# Fitting an antibody to a charged face of a DNA-packaging protein

A charged protein surface poses a chemical problem: its side chains are already well served by water, and a binder must replace the water it displaces with suitable partners. On this DNA-packaging protein from Sporolactobacillus, the site combined an acidic helix, arginine-bearing loops and scattered aromatic side chains. The binder was an antibody Fv.

Target sequence: MSEPNELMTLDELKTRLGITDDSQNDKLQIDLDDAVAEACDWCHRDFYDSDGNPAMPEPIKKGITLLIKIDQSADPADAAVISESIGGMSQTFSADPTARYGRVHALWKPYRKVRFV

Starting Fv: VH: DVQLQESGPSLVKPSQTLSLTCSVTGDSYGSDIWSWIRKFPGNRLEYMGYVDYDGDTYYNPSLKSRISITRDTSKNQYYLDLNSVTTEDTATYYCANYAGRYWGQGTLVTVSA VL: DIVLTQSPATLSVTPGNSVSLSCRASQSIGVRLHWYQQKSHESPRLLIKYAYLRRSGIPSRFRGRGRGTRFRLSINSVETEDFGMYFCQQDKSEPLTFGGGTKLEIK

Backbone model:
Amino acid sequence: MSEPNELMTLDELKTRLGITDDSQNDKLQIDLDDAVAEACDWCHRDFYDSDGNPAMPEPIKKGITLLIKIDQSADPADAAVISESIGGMSQTFSADPTARYGRVHALWKPYRKVRFV
Amino acid sequence: DVQLQESGPSLVKPSQTLSLTCSVTGDSYGSDIWSWIRKFPGNRLEYMGYVDYDGDTYYNPSLKSRISITRDTSKNQYYLDLNSVTTEDTATYYCANYAGRYWGQGTLVTVSA
Amino acid sequence: DIVLTQSPATLSVTPGNSVSLSCRASQSIGVRLHWYQQKSHESPRLLIKYAYLRRSGIPSRFRGRGRGTRFRLSINSVETEDFGMYFCQQDKSEPLTFGGGTKLEIK
Repeated sequence: MSEPNELMTLDELKTRLGITDDSQNDKLQIDLDDAVAEACDWCHRDFYDSDGNPAMPEPIKKGITLLIKIDQSADPADAAVISESIGGMSQTFSADPTARYGRVHALWKPYRKVRFV
Repeated sequence: DVQLQESGPSLVKPSQTLSLTCSVTGDSYGSDIWSWIRKFPGNRLEYMGYVDYDGDTYYNPSLKSRISITRDTSKNQYYLDLNSVTTEDTATYYCANYAGRYWGQGTLVTVSA
Repeated sequence: DIVLTQSPATLSVTPGNSVSLSCRASQSIGVRLHWYQQKSHESPRLLIKYAYLRRSGIPSRFRGRGRGTRFRLSINSVETEDFGMYFCQQDKSEPLTFGGGTKLEIK
């Protein structure tokens, strides 16, 4: 028995990652739930519409997928290269932590609410 | 990885100002909002306030006239000042990011004559 | 202020058994309910965000559910490291508030 992630399903994540077997489902579900929470926190939104239905935009889901790919990297240099490749950039090496997640945040930024206003 | 460390005095006299510093190291995962929370004897938690990435602050109305939260972004430090303390302000003080993923270890502050 | 009422105040359980902790909000908070664990002499540890999203490093035996005003944290097959305080917290409306806590202790 599990509580499915309403905002983005494990099947959606597996499809985007090209994963067809069930051998890593428990780990992938943990990673997915954590990444969805990060997106909601970063955007200051819960991504449910006015009727209470899940309504997570595609760029948020794309960023979640990218975040999981970046975090699966064992080498910080590889994580930075992965981020820049998805953005269409040539391979570059960066130690700047904001470069590691820069493409993720670029995908999410149009949906980020101002916390107070 | 992000680490938070509270520092400041452990004993403050009534009517004085309680001043604490939160030092942040490592890379936040896009979190720019830093909070102060305190835990009273008896396990009651109180959210005190925060400062956001634009420098705007929020203060719990119960503390509004006494609390100030400020920052020095060049040092990555965040400060709590609580004026005119009484023994009712004795608590363990925590800094944390707004989302609650990162917490300092907490510092016990006793207000006593 | 939104009041979060946690029950029971204390819950005694034998390791290996399952428990469910309750948090009730004084008004609807949608899914804006988060769960923390706090063991003696430690800082709060975030377990669950937005009612059901388990954070990285949190064992799968922890599960959250609920919406609106009624929320539960389930711990399947309690382990000895799970004993301690559990708090719910809301961020739907300022001031952000915490529940009074549930102490999970060995029976």

Every structure and binding outcome here was predicted by computation, with no experimental measurement behind it.

The prefixes H: and L: mark the antibody's heavy and light chains, each numbered sequentially rather than by an antibody convention. Residues without a prefix belong to the target. Each variant was built on, and compared with, the best design so far, called the template.

## 1. H:D52F + L:R55M + L:S56N

The binder with H:D52F + L:R55M + L:S56N was predicted to underperform the template by a wide margin. No reliable pose emerged, so only the old contacts offered clues. H:D52 had rested against F116, L:S56 had made a backbone hydrogen bond to D34, and L:R55 had formed salt bridges with D34, E38 and D41. Placing neutral methionine opposite those carboxylates was a plausible cost, though it was not tested alone.

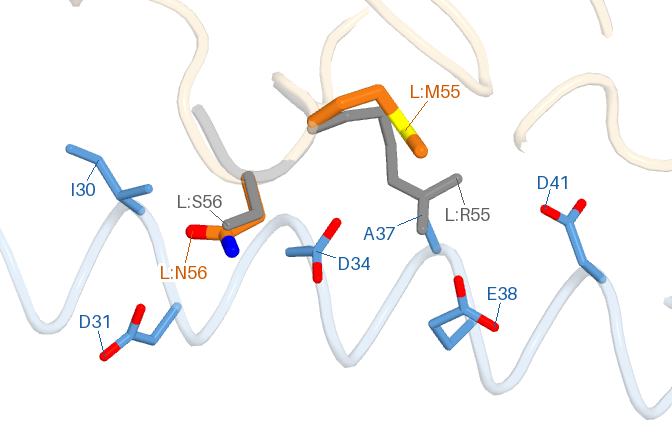
L:R55M and L:S56N near D34, E38 and D41, with the variant laid onto the template's pose; old side chains are gray, new ones orange and target residues blue. Only one of the repeated predictions is pictured each time, with dashes for its possible hydrogen bonds; the text goes by what most predictions agree on, which may be fewer bonds.

## 2. L:R32E + L:A51T + L:S93D

Against the target, the L:R32E + L:A51T + L:S93D variant was predicted to perform far worse than the template. It could not be placed with confidence. L:R32 had formed a salt bridge with D46, although it also lay near the positive R115, while the other two positions had made no lasting contact. A glutamate facing D46 may have been repelled.

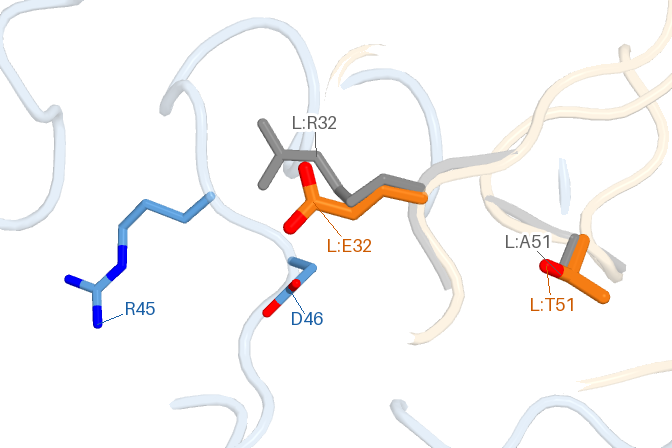
L:R32E and L:A51T near R45 and D46, with the variant overlaid on the template's pose.

## 3. H:T57I + L:V31G + L:Y50L

With H:T57I + L:V31G + L:Y50L, the modelled complex seemed much more loosely bound. Its pose was too uncertain to interpret. H:T57 had lacked a steady partner, but L:V31 had leaned on Y48, and L:Y50 had packed against C40, D41 and D46 while hydrogen bonding to D41. Glycine has no side chain to pack and leucine no hydroxyl to donate, so either light-chain mutation could have contributed.

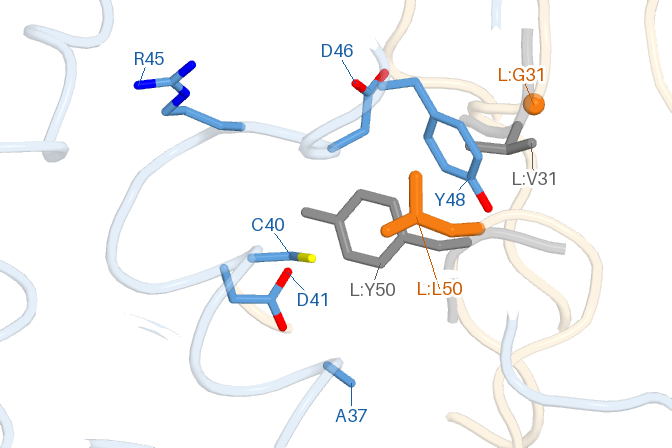
L:Y50L and L:V31G near C40, D41, D46 and Y48, with the variant overlaid on the template's pose.

## 4. H:G30L + L:S56G

Swapped into the template, H:G30L + L:S56G boosted predicted binding. In CDR-H1, H:G30 had made backbone hydrogen bonds to W42 and R112; leucine instead packed against E38. Neighboring H:Y29 left E38 and L67 and met H105. In CDR-L2, L:G56 retained the backbone hydrogen bond to D34, which needs no side chain. Added nonpolar surface may have helped, but the two mutations were not separated. This variant became the template.

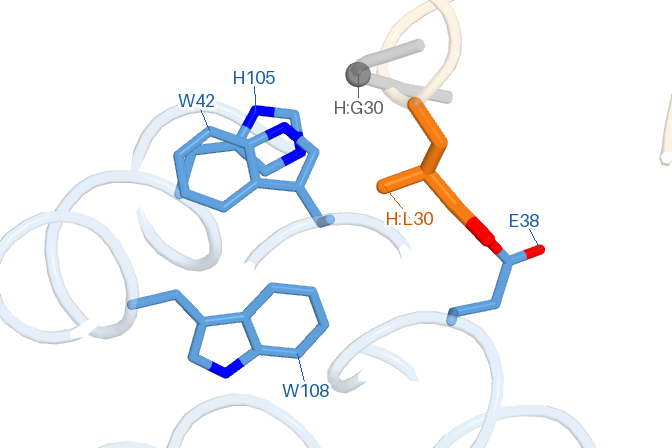
H:G30L beside E38, W42, H105 and W108.

## 5. H:I33E

Against the template, H:I33E was predicted to make the antibody a better binder. Isoleucine in this CDR-H1 position had simply packed against H44. Glutamate preserved that packing, hydrogen bonded to the histidine and formed a salt bridge with R112. The likely lesson was that a carboxylate can fill space while also satisfying nearby polar groups. H:I33E was carried forward.

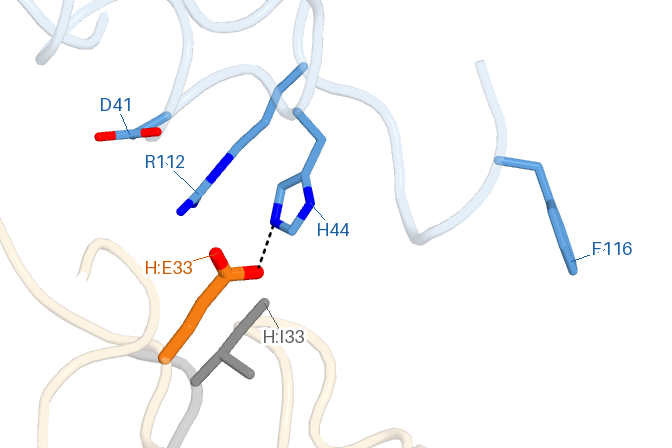
H:I33E beside D41, H44, R112 and F116.

## 6. H:Y29F + H:E33I + L:Y50H

Judged against the template, H:Y29F + H:E33I + L:Y50H conferred greatly diminished predicted binding. H:F29 lost the tyrosine's contact with Y101, and H:I33 gave up the polar bonds just gained. L:H50 still packed against C40 and D46 but lacked the hydrogen bonds to the side chain and backbone of D41. Undoing H:I33E probably explained part of the drop, and the shorter ring at L:50 may have added to it.

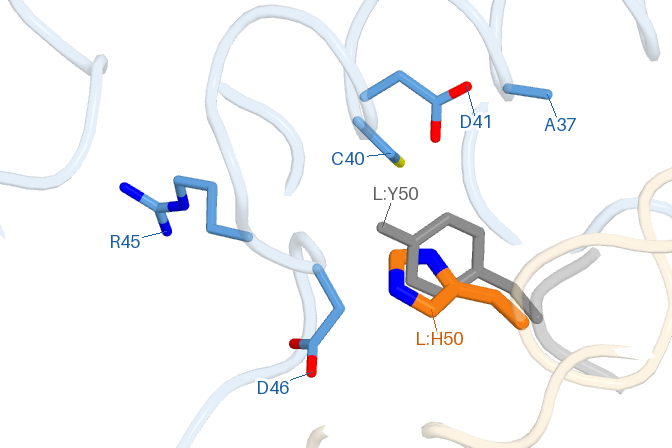
L:Y50H beside C40, D41 and D46.

## 7. L:E94K

The binder with L:E94K was predicted to match the template. This CDR-L3 glutamate had only grazed R115, and lysine found no steady partner. Elsewhere, H:D52 and H:Y53 picked up contacts with K113. Even a charge reversal appeared tolerable at the rim of the interface. The template was kept.

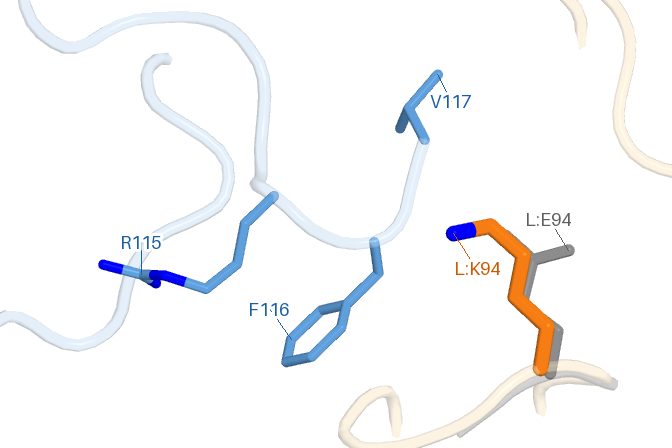
L:E94K near R115, F116 and V117.

## 8. H:Y53Q + L:K49N

Against the target, the H:Y53Q + L:K49N variant performed worse than the template in the prediction. In CDR-H2, glutamine exchanged the tyrosine's packing on R112 and V114 for a hydrogen bond to R112. The framework residue L:K49 had formed a salt bridge with D41, whereas the shorter, neutral asparagine only packed against A37. Either the lost charge pair or the lost aromatic packing could have been responsible.

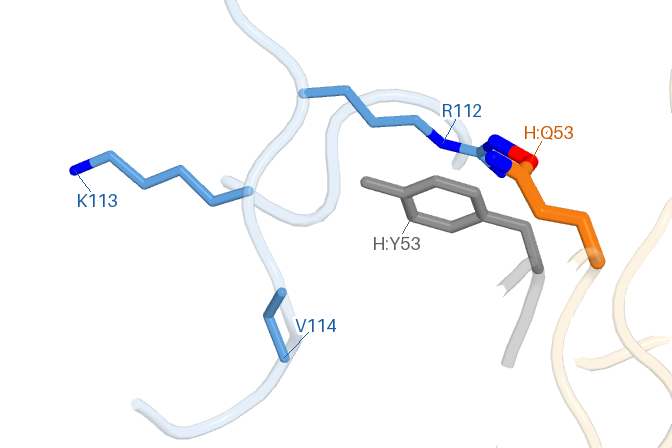
H:Y53Q beside R112, K113 and V114.

## 9. H:Y53D

With H:Y53D, the modelled complex seemed about as tightly bound as before. Aspartate replaced the ring's packing with a salt bridge to R112, while H:E33 left H44 and R112 for R115. The new interaction may therefore have merely offset lost ones. Since the ring proved dispensable here, L:K49N became the likelier culprit in variant 8. The template did not change.

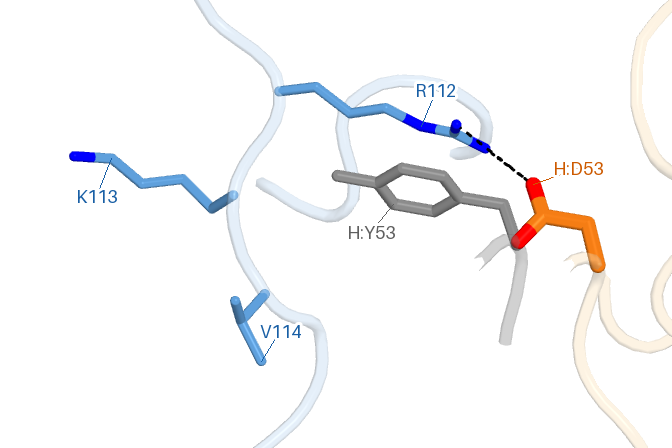
H:Y53D beside R112, K113 and V114.

## 10. H:Y53D + H:Y98F + L:V31P

Swapped into the template, H:Y53D + H:Y98F + L:V31P severely impaired predicted binding. The pose shifted, leaving H:D53 without a partner. In CDR-H3, H:F98 lay against R115, where tyrosine had met H44. L:P31 kept contact with D46 but lost P4 and Y48. Because H:Y53D alone had been neutral, suspicion fell on the other mutations or their combination. Proline restricts the backbone and removes its amide hydrogen, which may have unsettled CDR-L1.

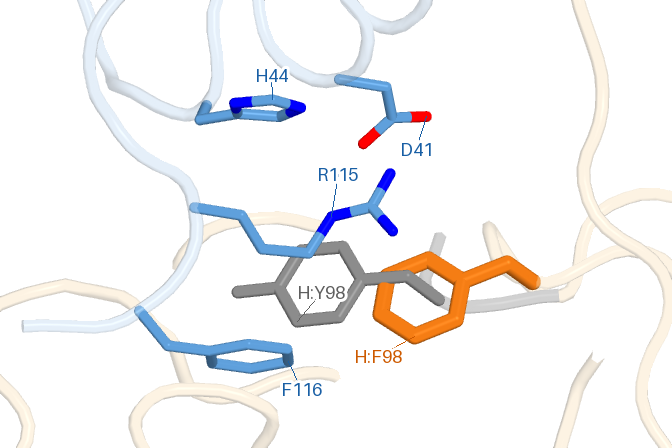
H:Y98F among D41, H44, R115 and F116.

## 11. H:Y50D + H:Y98R + L:V31T

Against the template, H:Y50D + H:Y98R + L:V31T was predicted to yield a better binder. H:Y50 had only brushed H44 and R115, whereas aspartate formed a salt bridge with R115, as H:E33 now did too. Threonine at L:31, similar in shape to valine but polar, kept the packing on Y48 and hydrogen bonded to D46 through both side chain and backbone.

H:R98 left H44 and packed against R115 despite their like charges, a pairing the nearby carboxylates may have made tolerable. No mutation could be credited individually, and all three entered the template.

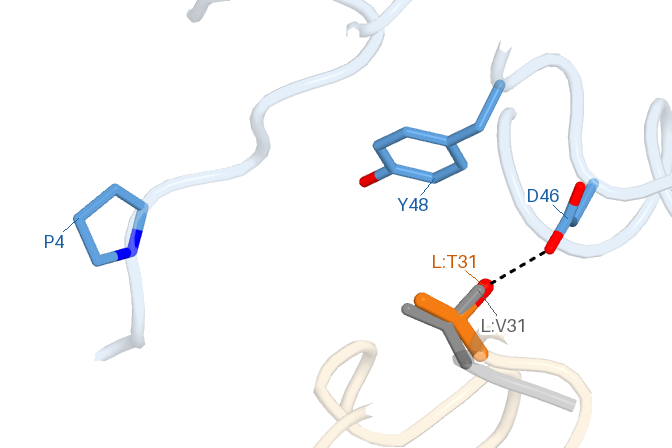
L:V31T beside P4, D46 and Y48.

## 12. H:D27P + L:Y50L

Judged against the template, H:D27P + L:Y50L conferred much weaker predicted binding. Proline removed the salt bridge from H:D27 to R100. L:Y50 had packed against A37, C40, D41 and D46 and hydrogen bonded to C40 and D41, but leucine retained only packing on C40. H:R101 also lost its salt bridge to D41. Another large drop accompanying a change at L:50 suggested that both ring and hydroxyl mattered.

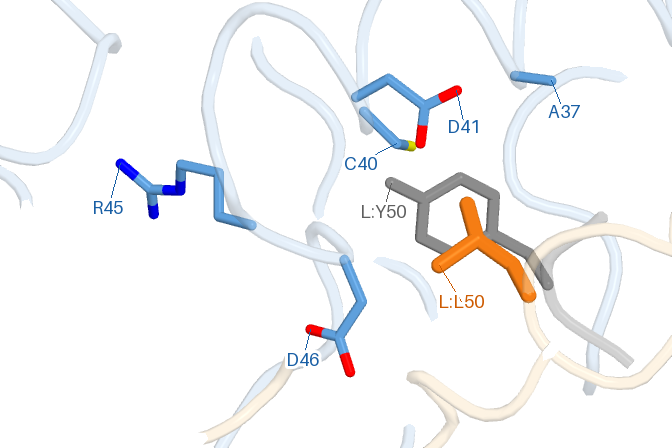
L:Y50L beside A37, C40, D41 and D46.

## 13. H:S31D

The binder with H:S31D was expected to match the template. Serine had made no lasting contact, while aspartate packed against W42 and hydrogen bonded to it. However, adjacent H:D32 lost its bonds to W42 and R112, and H:L30 left Y101. The loop seemed to have traded contacts without a net gain, and the mutation was not kept.

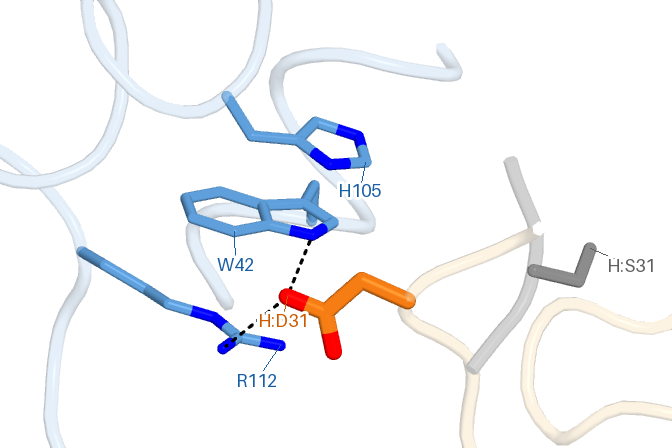
H:S31D near W42, H105 and R112, with the template laid onto the variant's pose.

## 14. H:E33Y + L:R32L + L:Y52N

Against the target, the H:E33Y + L:R32L + L:Y52N variant was predicted to perform on par with the template. H:Y33 packed against R115, giving up the glutamate's salt bridge and its H44 contacts. L:L32 lost a hydrogen bond to the H44 backbone but packed against R45 and D46. L:N52 exchanged packing on E3 for a hydrogen bond to its backbone and contact with P4.

Gains may have balanced losses, and the template stayed. Arginine at L:32 was apparently replaceable, so its removal alone was unlikely to explain variant 2.

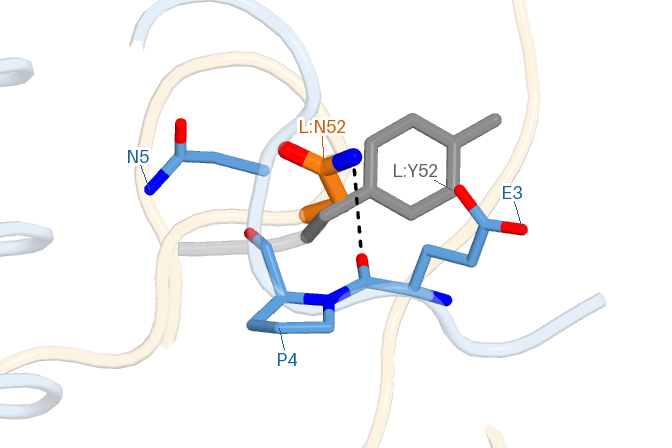
L:Y52N beside E3, P4 and N5.

## 15. H:D27S + H:R98H + L:K49R

With H:D27S + H:R98H + L:K49R, the modelled complex seemed more loosely bound. Serine lost the salt bridge to R100, and histidine made only glancing contact with R115. L:R49 preserved both the lysine's packing on A37 and its salt bridge to D41. That pointed tentatively toward the heavy-chain mutations, although L:R67 also lost its pairing with E6.

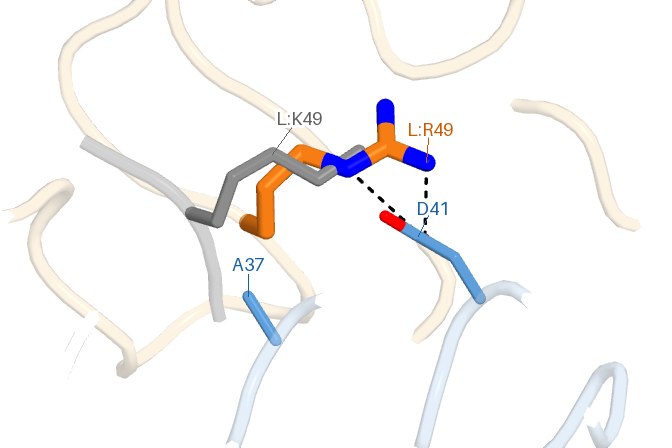
L:K49R beside A37 and D41.

## 16. H:Y29R + H:R101H + L:G56E

Swapped into the template, H:Y29R + H:R101H + L:G56E sharply impaired predicted binding. H:R29 gave up packing on T98 and H105 but kept Y101 and formed salt bridges with E38 and D71. In CDR-H3, histidine replaced the salt bridges from H:R101 to E38 and D41 with a hydrogen bond to D41. L:E56 lost the backbone bond to D34 and brought negative charge near D31 and D34. Poorer charge matching along the acidic helix probably outweighed the new salt bridges.

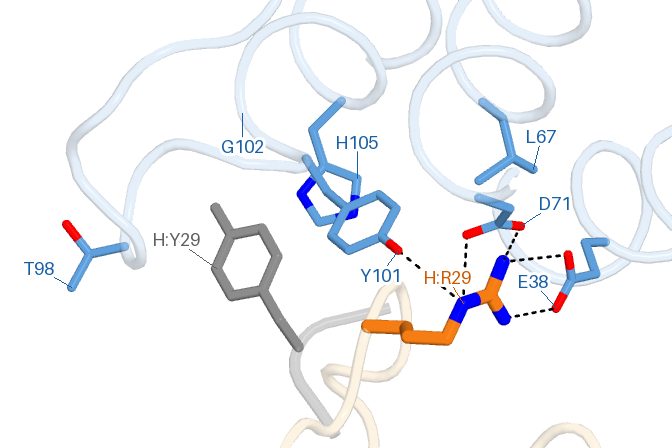
H:Y29R among E38, D71, T98, Y101 and H105.

## 17. H:D32Y

Against the template, H:D32Y was predicted to leave binding essentially unchanged. Aspartate had hydrogen bonded to W42 and paired with R112, while tyrosine made no steady contact. The contacts did not explain this tolerance, though charge pairs can contribute little once the cost of shedding water is paid. The template was retained.

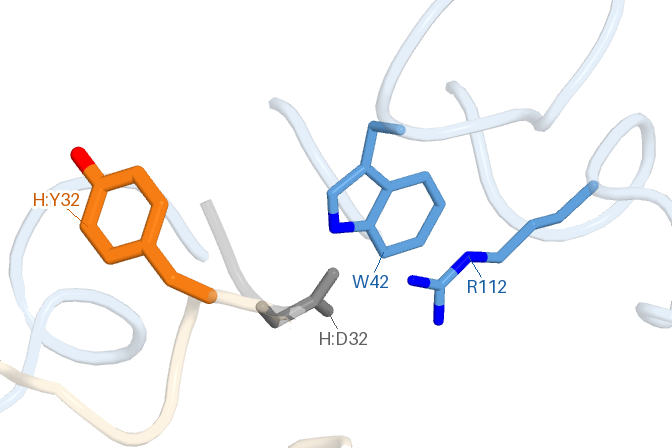
H:D32Y near W42 and R112.

## 18. H:Y29M

Judged against the template, H:Y29M conferred no clear change in predicted binding. Tyrosine had packed against T98, Y101 and H105, and methionine held none of these contacts. H:L30 and H:D32 also lost contacts, while H:Y53 gained packing on R112 and L:R67 on G52. The aromatic ring thus appeared optional, and the template again stood.

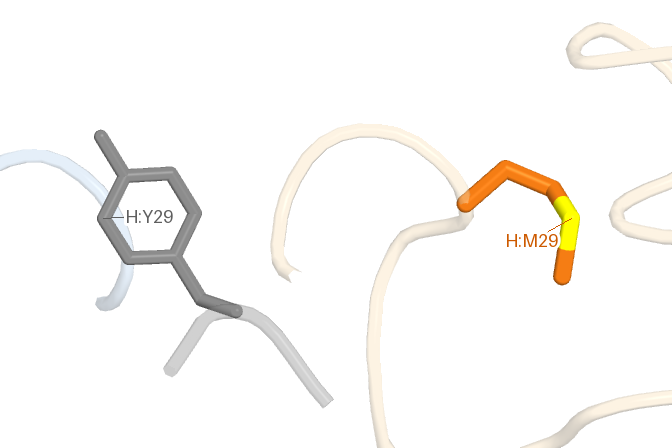
H:Y29M with the template laid onto the variant's pose, where no target residue is close enough to be drawn.

## What the predictions favored

The best design was variant 11, carrying H:G30L + H:I33E + H:Y50D + H:Y98R + L:V31T + L:S56G. It was predicted to bind far better than the starting Fv, with a confidently modelled interface.

Final Fv: VH: DVQLQESGPSLVKPSQTLSLTCSVTGDSYLSDEWSWIRKFPGNRLEYMGDVDYDGDTYYNPSLKSRISITRDTSKNQYYLDLNSVTTEDTATYYCANRAGRYWGQGTLVTVSA VL: DIVLTQSPATLSVTPGNSVSLSCRASQSIGTRLHWYQQKSHESPRLLIKYAYLRRGGIPSRFRGRGRGTRFRLSINSVETEDFGMYFCQQDKSEPLTFGGGTKLEIK

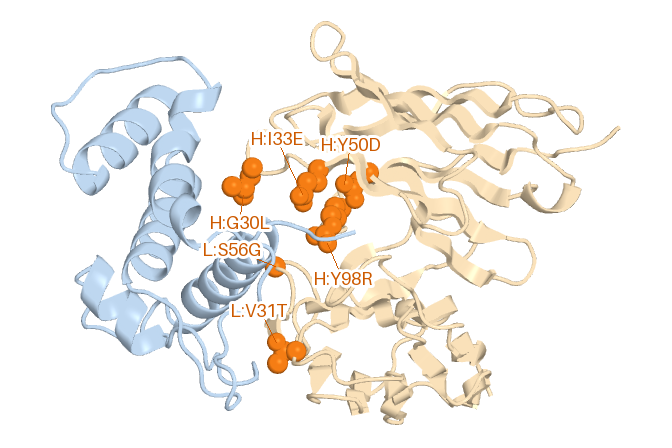
The final complex, with the target pale blue, the binder pale orange and side chains that differ from the start as orange spheres.

Along the acidic helix, the predictions favored positive side chains at L:49 and H:101, facing D41 and E38, and tyrosine at L:50 for combined packing and hydrogen bonding around C40 and D41. Every replacement of that tyrosine accompanied a large predicted loss, although always alongside other mutations.

Near H44, R112 and R115, they favored carboxylates. H:E33 was the only gain isolated by a single mutation, though tyrosine was later tolerated there in combination. H:D50, H:R98 and the small, polar L:T31 at D46 were supported only as a group. So were H:L30, which packed among E38, L67, Y101 and H105, and L:G56, whose backbone met D34. H:29, H:31, H:32, H:53 and L:94 each tolerated a substitution without predicted benefit.

The changes to avoid, inferred from combined mutations, were acids facing D34 or D46, loss of positive charge opposite the acidic helix, loss of the H:D27 pairing with R100, and glycine or proline at L:31. Overall, the predictions favored a binder that matched each local charge while preserving the packing and hydrogen bonds around D41 and D46.